Student: Which surface of the target does this binder cover? The target is a PTS system IIA component from Stigmatella, possibly just one domain of it: MRFTDFLSEERIRPALRARERVGVVYELAELLALRGPVQQGVLGRLLLERERIAGTVLAGGVAIPHCRLEGLPRITACVGIQHEGCFFGEPEEGRVRIFVGLVSPMNTSGLHLNLLARIAGMLREPSLREELLATPTAAGILQLLVQAEESHVARMARRGGLVLVEGAGSGHA

The starting design is a 63-residue minibinder: MFTRSELREIFRRFIDEYERENGDDDLEGMDFDEAFEFFIDEAEEGGVSSYADLRRLFRALML

Tutor: It covers the target's helical stretch from S109 to R124, with R50, I53 and R68 on one flank and H152 and M156 on another. All structures and outcomes here are computed, and none rests on a binding measurement. Each variant carries swaps in the binder and is compared with the incumbent, the best design so far.

Student: Is D31T/M62D a predicted improvement?

Tutor: No, a large regression. In the starting design, loop residue D31 hydrogen-bonds through its backbone to target N114, and M62, in the third helix, rests against target S109 and L113. The variant has no reliable pose. A charge beside L113 may be costly, but the two swaps can't be separated.

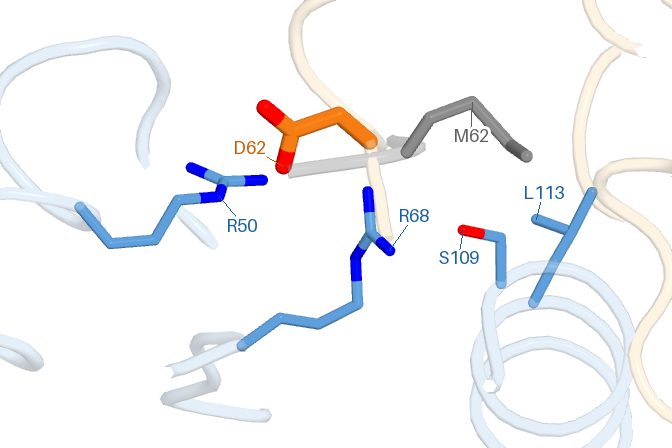
M62D near target R50, R68, S109 and L113, with the variant overlaid on the earlier pose, the old side chain gray, the new one orange and target residues blue. Here and below, any dashes link polar atoms that lie close in one sampled model; the text goes by what most predictions agree on, which may be fewer bonds.

Student: What would you expect from E34N/L63V?

Tutor: Weaker binding, likely. E34, in the second helix, forms a salt bridge with target R118, hydrogen-bonds to H152 and touches A117 and M156. The shorter, neutral asparagine only grazes A117. At the binder's tail, valine keeps leucine's contact with target R50 and adds a backbone bond to R68, but loses I53. Either loss could matter.

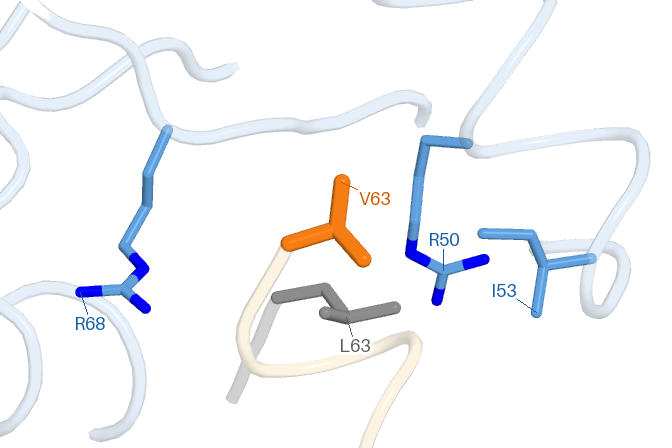
L63V beside target R50, I53 and R68.

Student: Is F38N expected to enhance or reduce affinity?

Tutor: To reduce it sharply. From the second helix, F38 covers target L113, L116, A117 and A120. Asparagine keeps only A117 and gains a hydrogen bond to R124, apparently poor compensation for uncovering a hydrophobic patch.

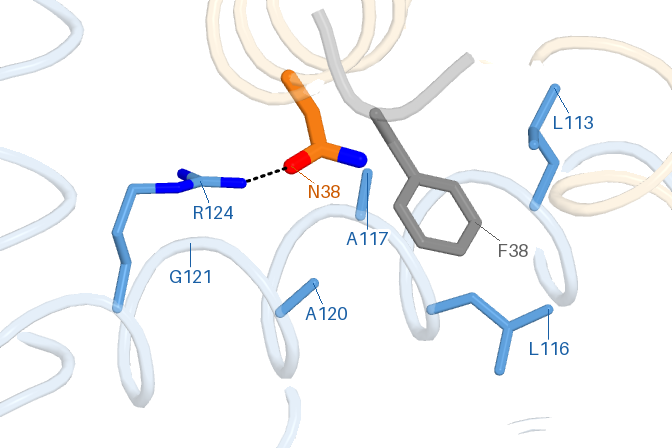
F38N with target L113, L116, A117, A120, G121 and R124.

Student: Is predicted binding lower or higher after M30L/R56K?

Tutor: Higher, so this becomes the incumbent. In the loop, M30 touches target N114, whereas leucine settles against G110 and L113, and binder D26 gains hydrogen bonds to target S109. Neither residue at 56, in the third helix, makes lasting contact. Leucine's nonpolar fit is the likelier cause, though it isn't isolated.

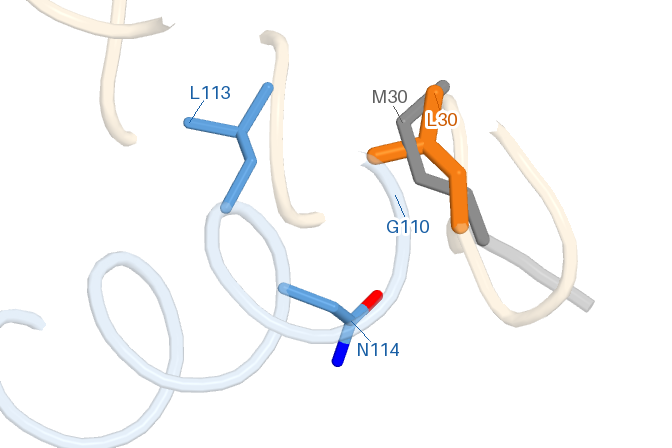
M30L near target G110, L113 and N114.

Student: Does F38T/D41E improve the predicted binding?

Tutor: No, it falls steeply. No dependable pose remains to show what replaces the F38 contacts, or the salt bridge from neighboring D41 to target R124. Threonine is probably too small for the patch, echoing F38N, although this pair alone can't assign blame.

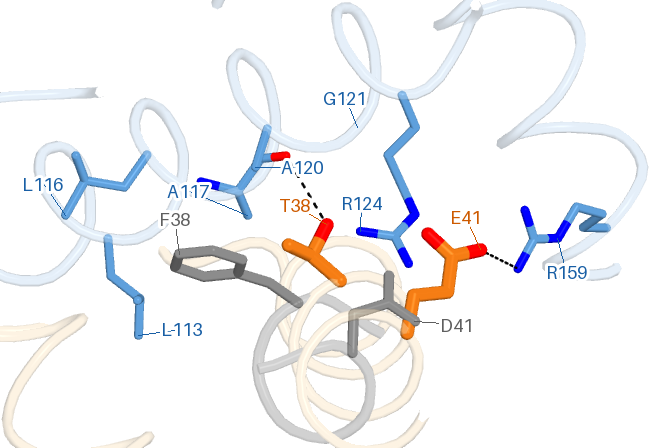
F38T/D41E with target residues including L113, L116, A117, A120 and R124.

Student: What should I expect with L27M?

Tutor: Stronger binding, probably, and the swap is kept. In the incumbent, this loop leucine touches only target S109, while methionine reaches G110 too. Its flexible chain may lie more closely against the backbone that glycine leaves exposed.

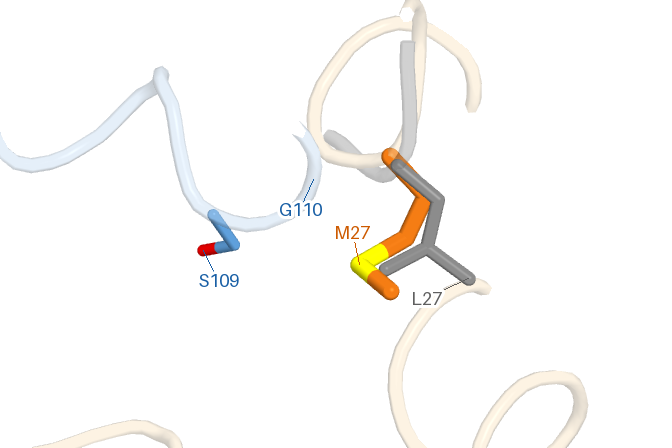
L27M against target S109 and G110.

Student: Would Y18W/L61F be enhancing or reducing?

Tutor: Enhancing, by prediction, and both swaps carry forward. In the first helix, tryptophan still leans on target S109 and hydrogen-bonds to it, where tyrosine bonds to R68. In the third helix, L61 only skims the target, while F61 sits against L113 and bonds through its backbone to H112. The larger rings may fit more snugly, but neither earns separate credit.

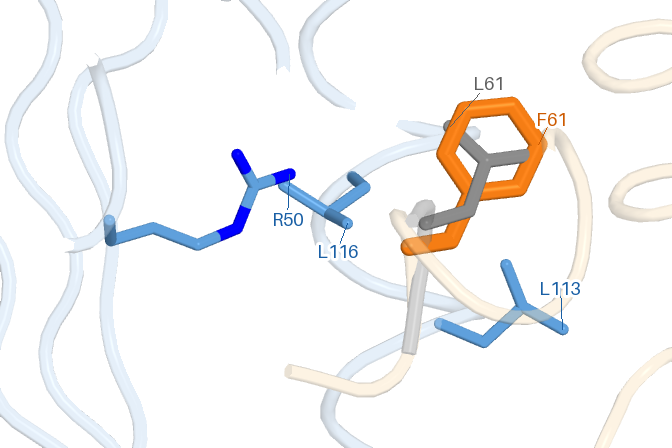
L61F near target R50, L113 and L116.

Student: Does modelled binding go down or up with E45D?

Tutor: Neither, and the incumbent stays. E45, in the second helix, just brushes target A59, whereas aspartate forms a salt bridge with R124. Binder D41 already pairs with that arginine, so a second partner may add little.

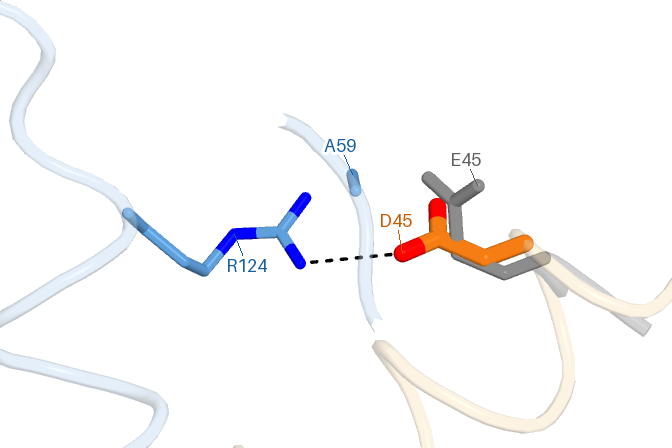
E45D with target A59 and R124.

Student: Is D31Q/M62T an improvement in the model?

Tutor: No, it is much worse. Q31 preserves the backbone bond to target N114 and adds packing there. T62 preserves the backbone bond to target R68 but loses methionine's hold on S109 and L113, and binder D26 loses contacts with target T108 and S109. I suspect the short threonine, though both swaps are present.

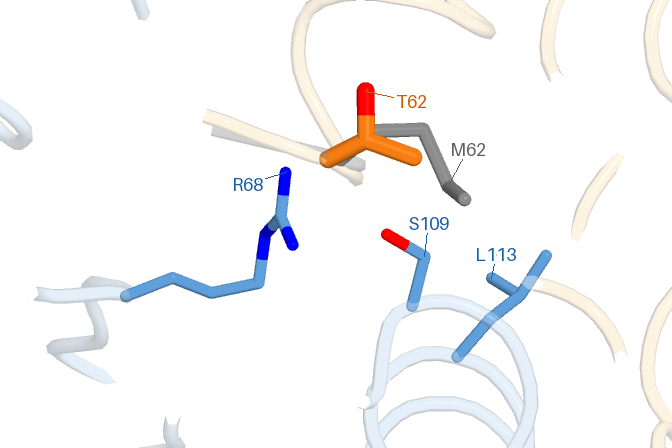
M62T near target R68, S109 and L113.

Student: What would you expect of W18Y/A60S?

Tutor: Roughly unchanged binding, so it isn't adopted. Tyrosine keeps tryptophan's packing and hydrogen bond with target S109 and adds a bond to R68. Position 60, in the third helix, binds target R50 through its backbone, which serine does just as alanine does. Either ring seems acceptable at 18.

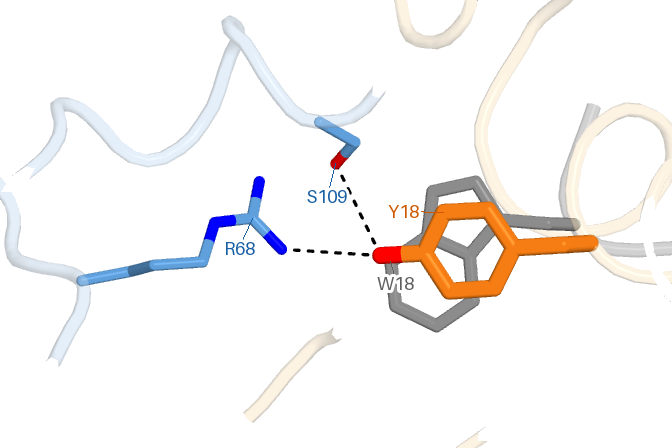
W18Y beside target R68 and S109.

Student: Should E34P/L63E enhance or reduce affinity?

Tutor: It is expected to reduce it. Proline gives up the bonds to target R118 and H152 and may strain the helix. E63 loses leucine's packing against target R50 and I53, hardly meeting even the nearby arginines. Binder D25 takes over hydrogen bonds to target S109 from D26, suggesting a loop shift. The contributions can't be untangled.

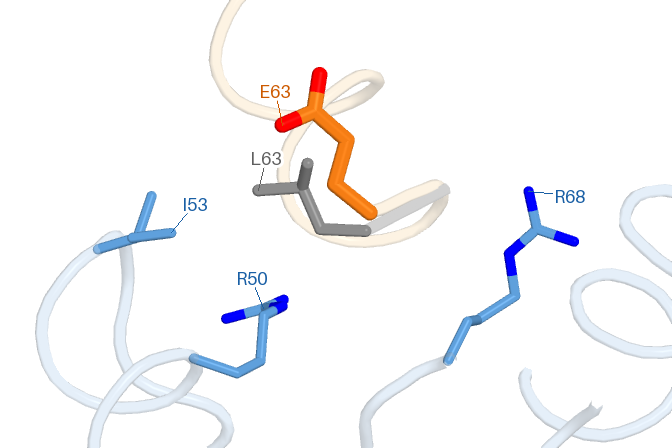
L63E with target R50, I53 and R68.

Student: Is predicted binding lower or higher with M62S alone?

Tutor: Far lower. Serine retains the backbone bond to target R68 but no longer packs against S109 or L113, and binder F61 loses L113 as well. This isolates position 62, whose nonpolar bulk seems to support its neighbors' contacts too.

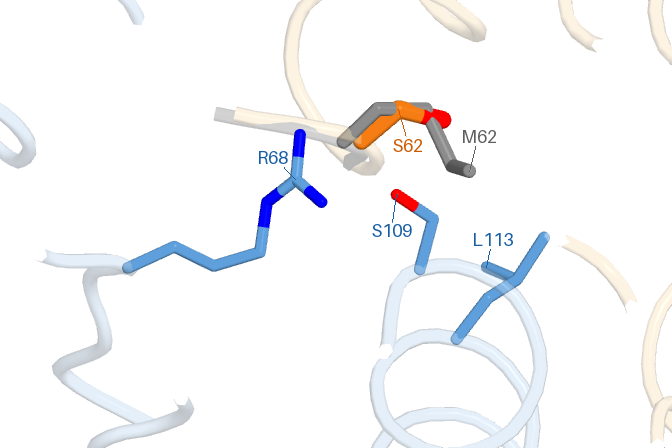
M62S near target R68, S109 and L113.

Student: Does L63Q count as a predicted improvement?

Tutor: No, it is neither better nor worse, and leucine stays. Glutamine loses target I53, still lies against R50 and adds a backbone bond to R68. So the I53 contact looks dispensable, which casts more suspicion on E34N in the earlier pair.

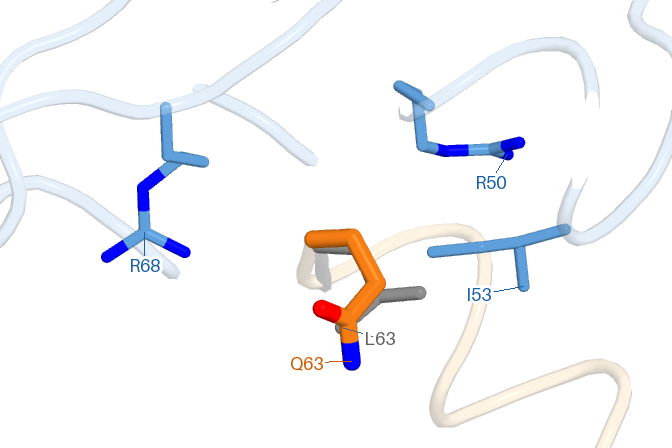
L63Q beside target R50, I53 and R68.

Student: What would you expect from M27D/L63D?

Tutor: Much weaker binding, likely. D27 loses methionine's contacts with target S109 and G110, while binder W18 and D26 shed hydrogen bonds nearby. D63 only skirts target R50 and R68 and loses I53. Both swaps trade packing for a charge with no firm partner, so either may be responsible.

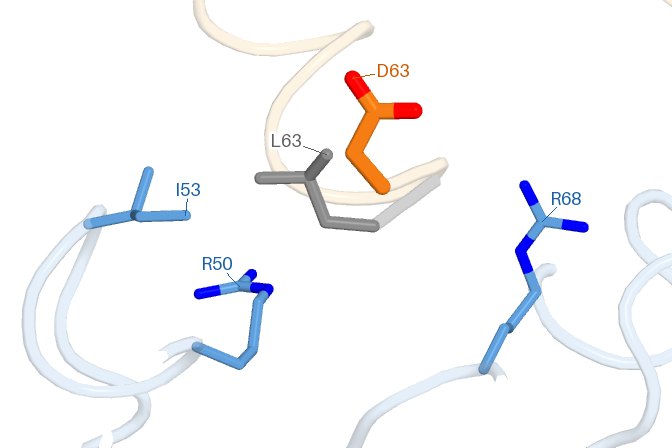
L63D with target R50, I53 and R68.

Student: Is F61L/M62L expected to be enhancing or reducing?

Tutor: Neither, so the incumbent stands. L61 still touches target L113 but lacks the backbone bond to H112. L62 keeps target S109 and the R68 bond, though not L113. Since leucine is tolerated where serine isn't, hydrophobic bulk at 62 seems to matter more than any one contact.

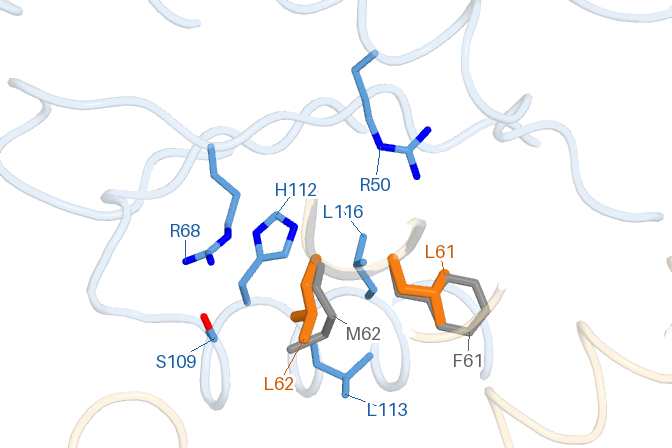
F61L/M62L with target R50, R68, S109, H112, L113 and L116.

Student: Does D41E lower or raise predicted binding?

Tutor: It stays essentially the same, and aspartate is retained. Both acids lie against target R124 and form the salt bridge. That points to F38T as the trouble in their joint variant.

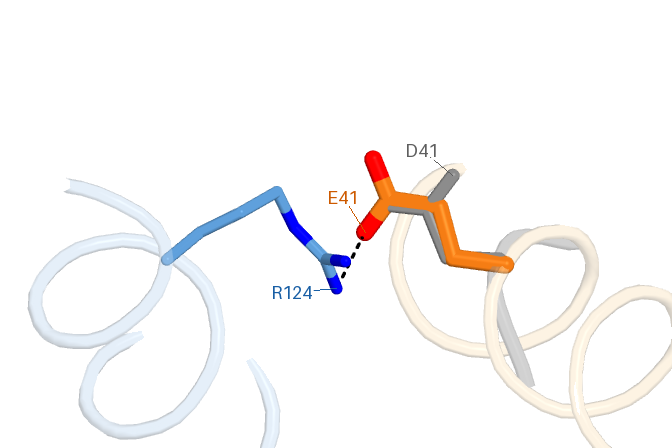
D41E beside target R124.

Student: Which design comes out best overall?

Tutor: The one carrying Y18W/L27M/M30L/R56K/L61F, predicted to bind far better than the start, with a confidently modelled interface: MFTRSELREIFRRFIDEWERENGDDDMEGLDFDEAFEFFIDEAEEGGVSSYADLRKLFRAFML

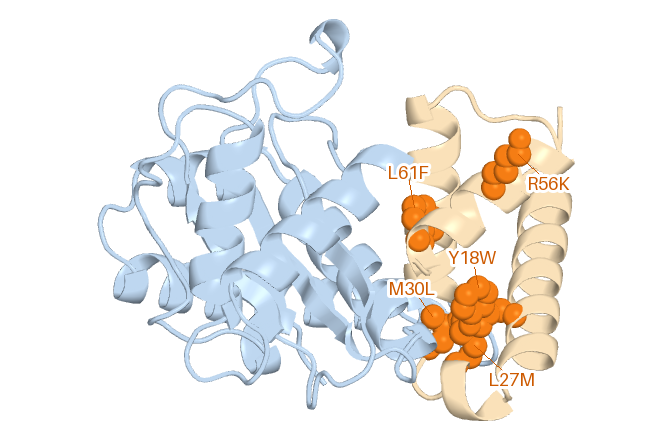
The final complex, with the target pale blue, the binder pale orange and side chains that differ from the start as orange spheres.

Student: So what does this target want from a binder?

Tutor: The predictions favor hydrophobic cover around target L113: a large ring at binder 38, reaching L116, A117 and A120, and methionine or leucine at 62. They also favor M27 and probably L30 against target G110, with D26 hydrogen-bonding around S109. Either tyrosine or tryptophan seems to serve at 18, and leucine or phenylalanine at 61.

At the edges, they support keeping E34 for target R118 and H152, and either acid at 41 for R124, while position 63 accepts leucine or glutamine. Above all, they argue against small polar residues at 38 and 62. Acids at 27 or 63 and replacements of E34 also look unfavorable, though that evidence comes only from paired swaps.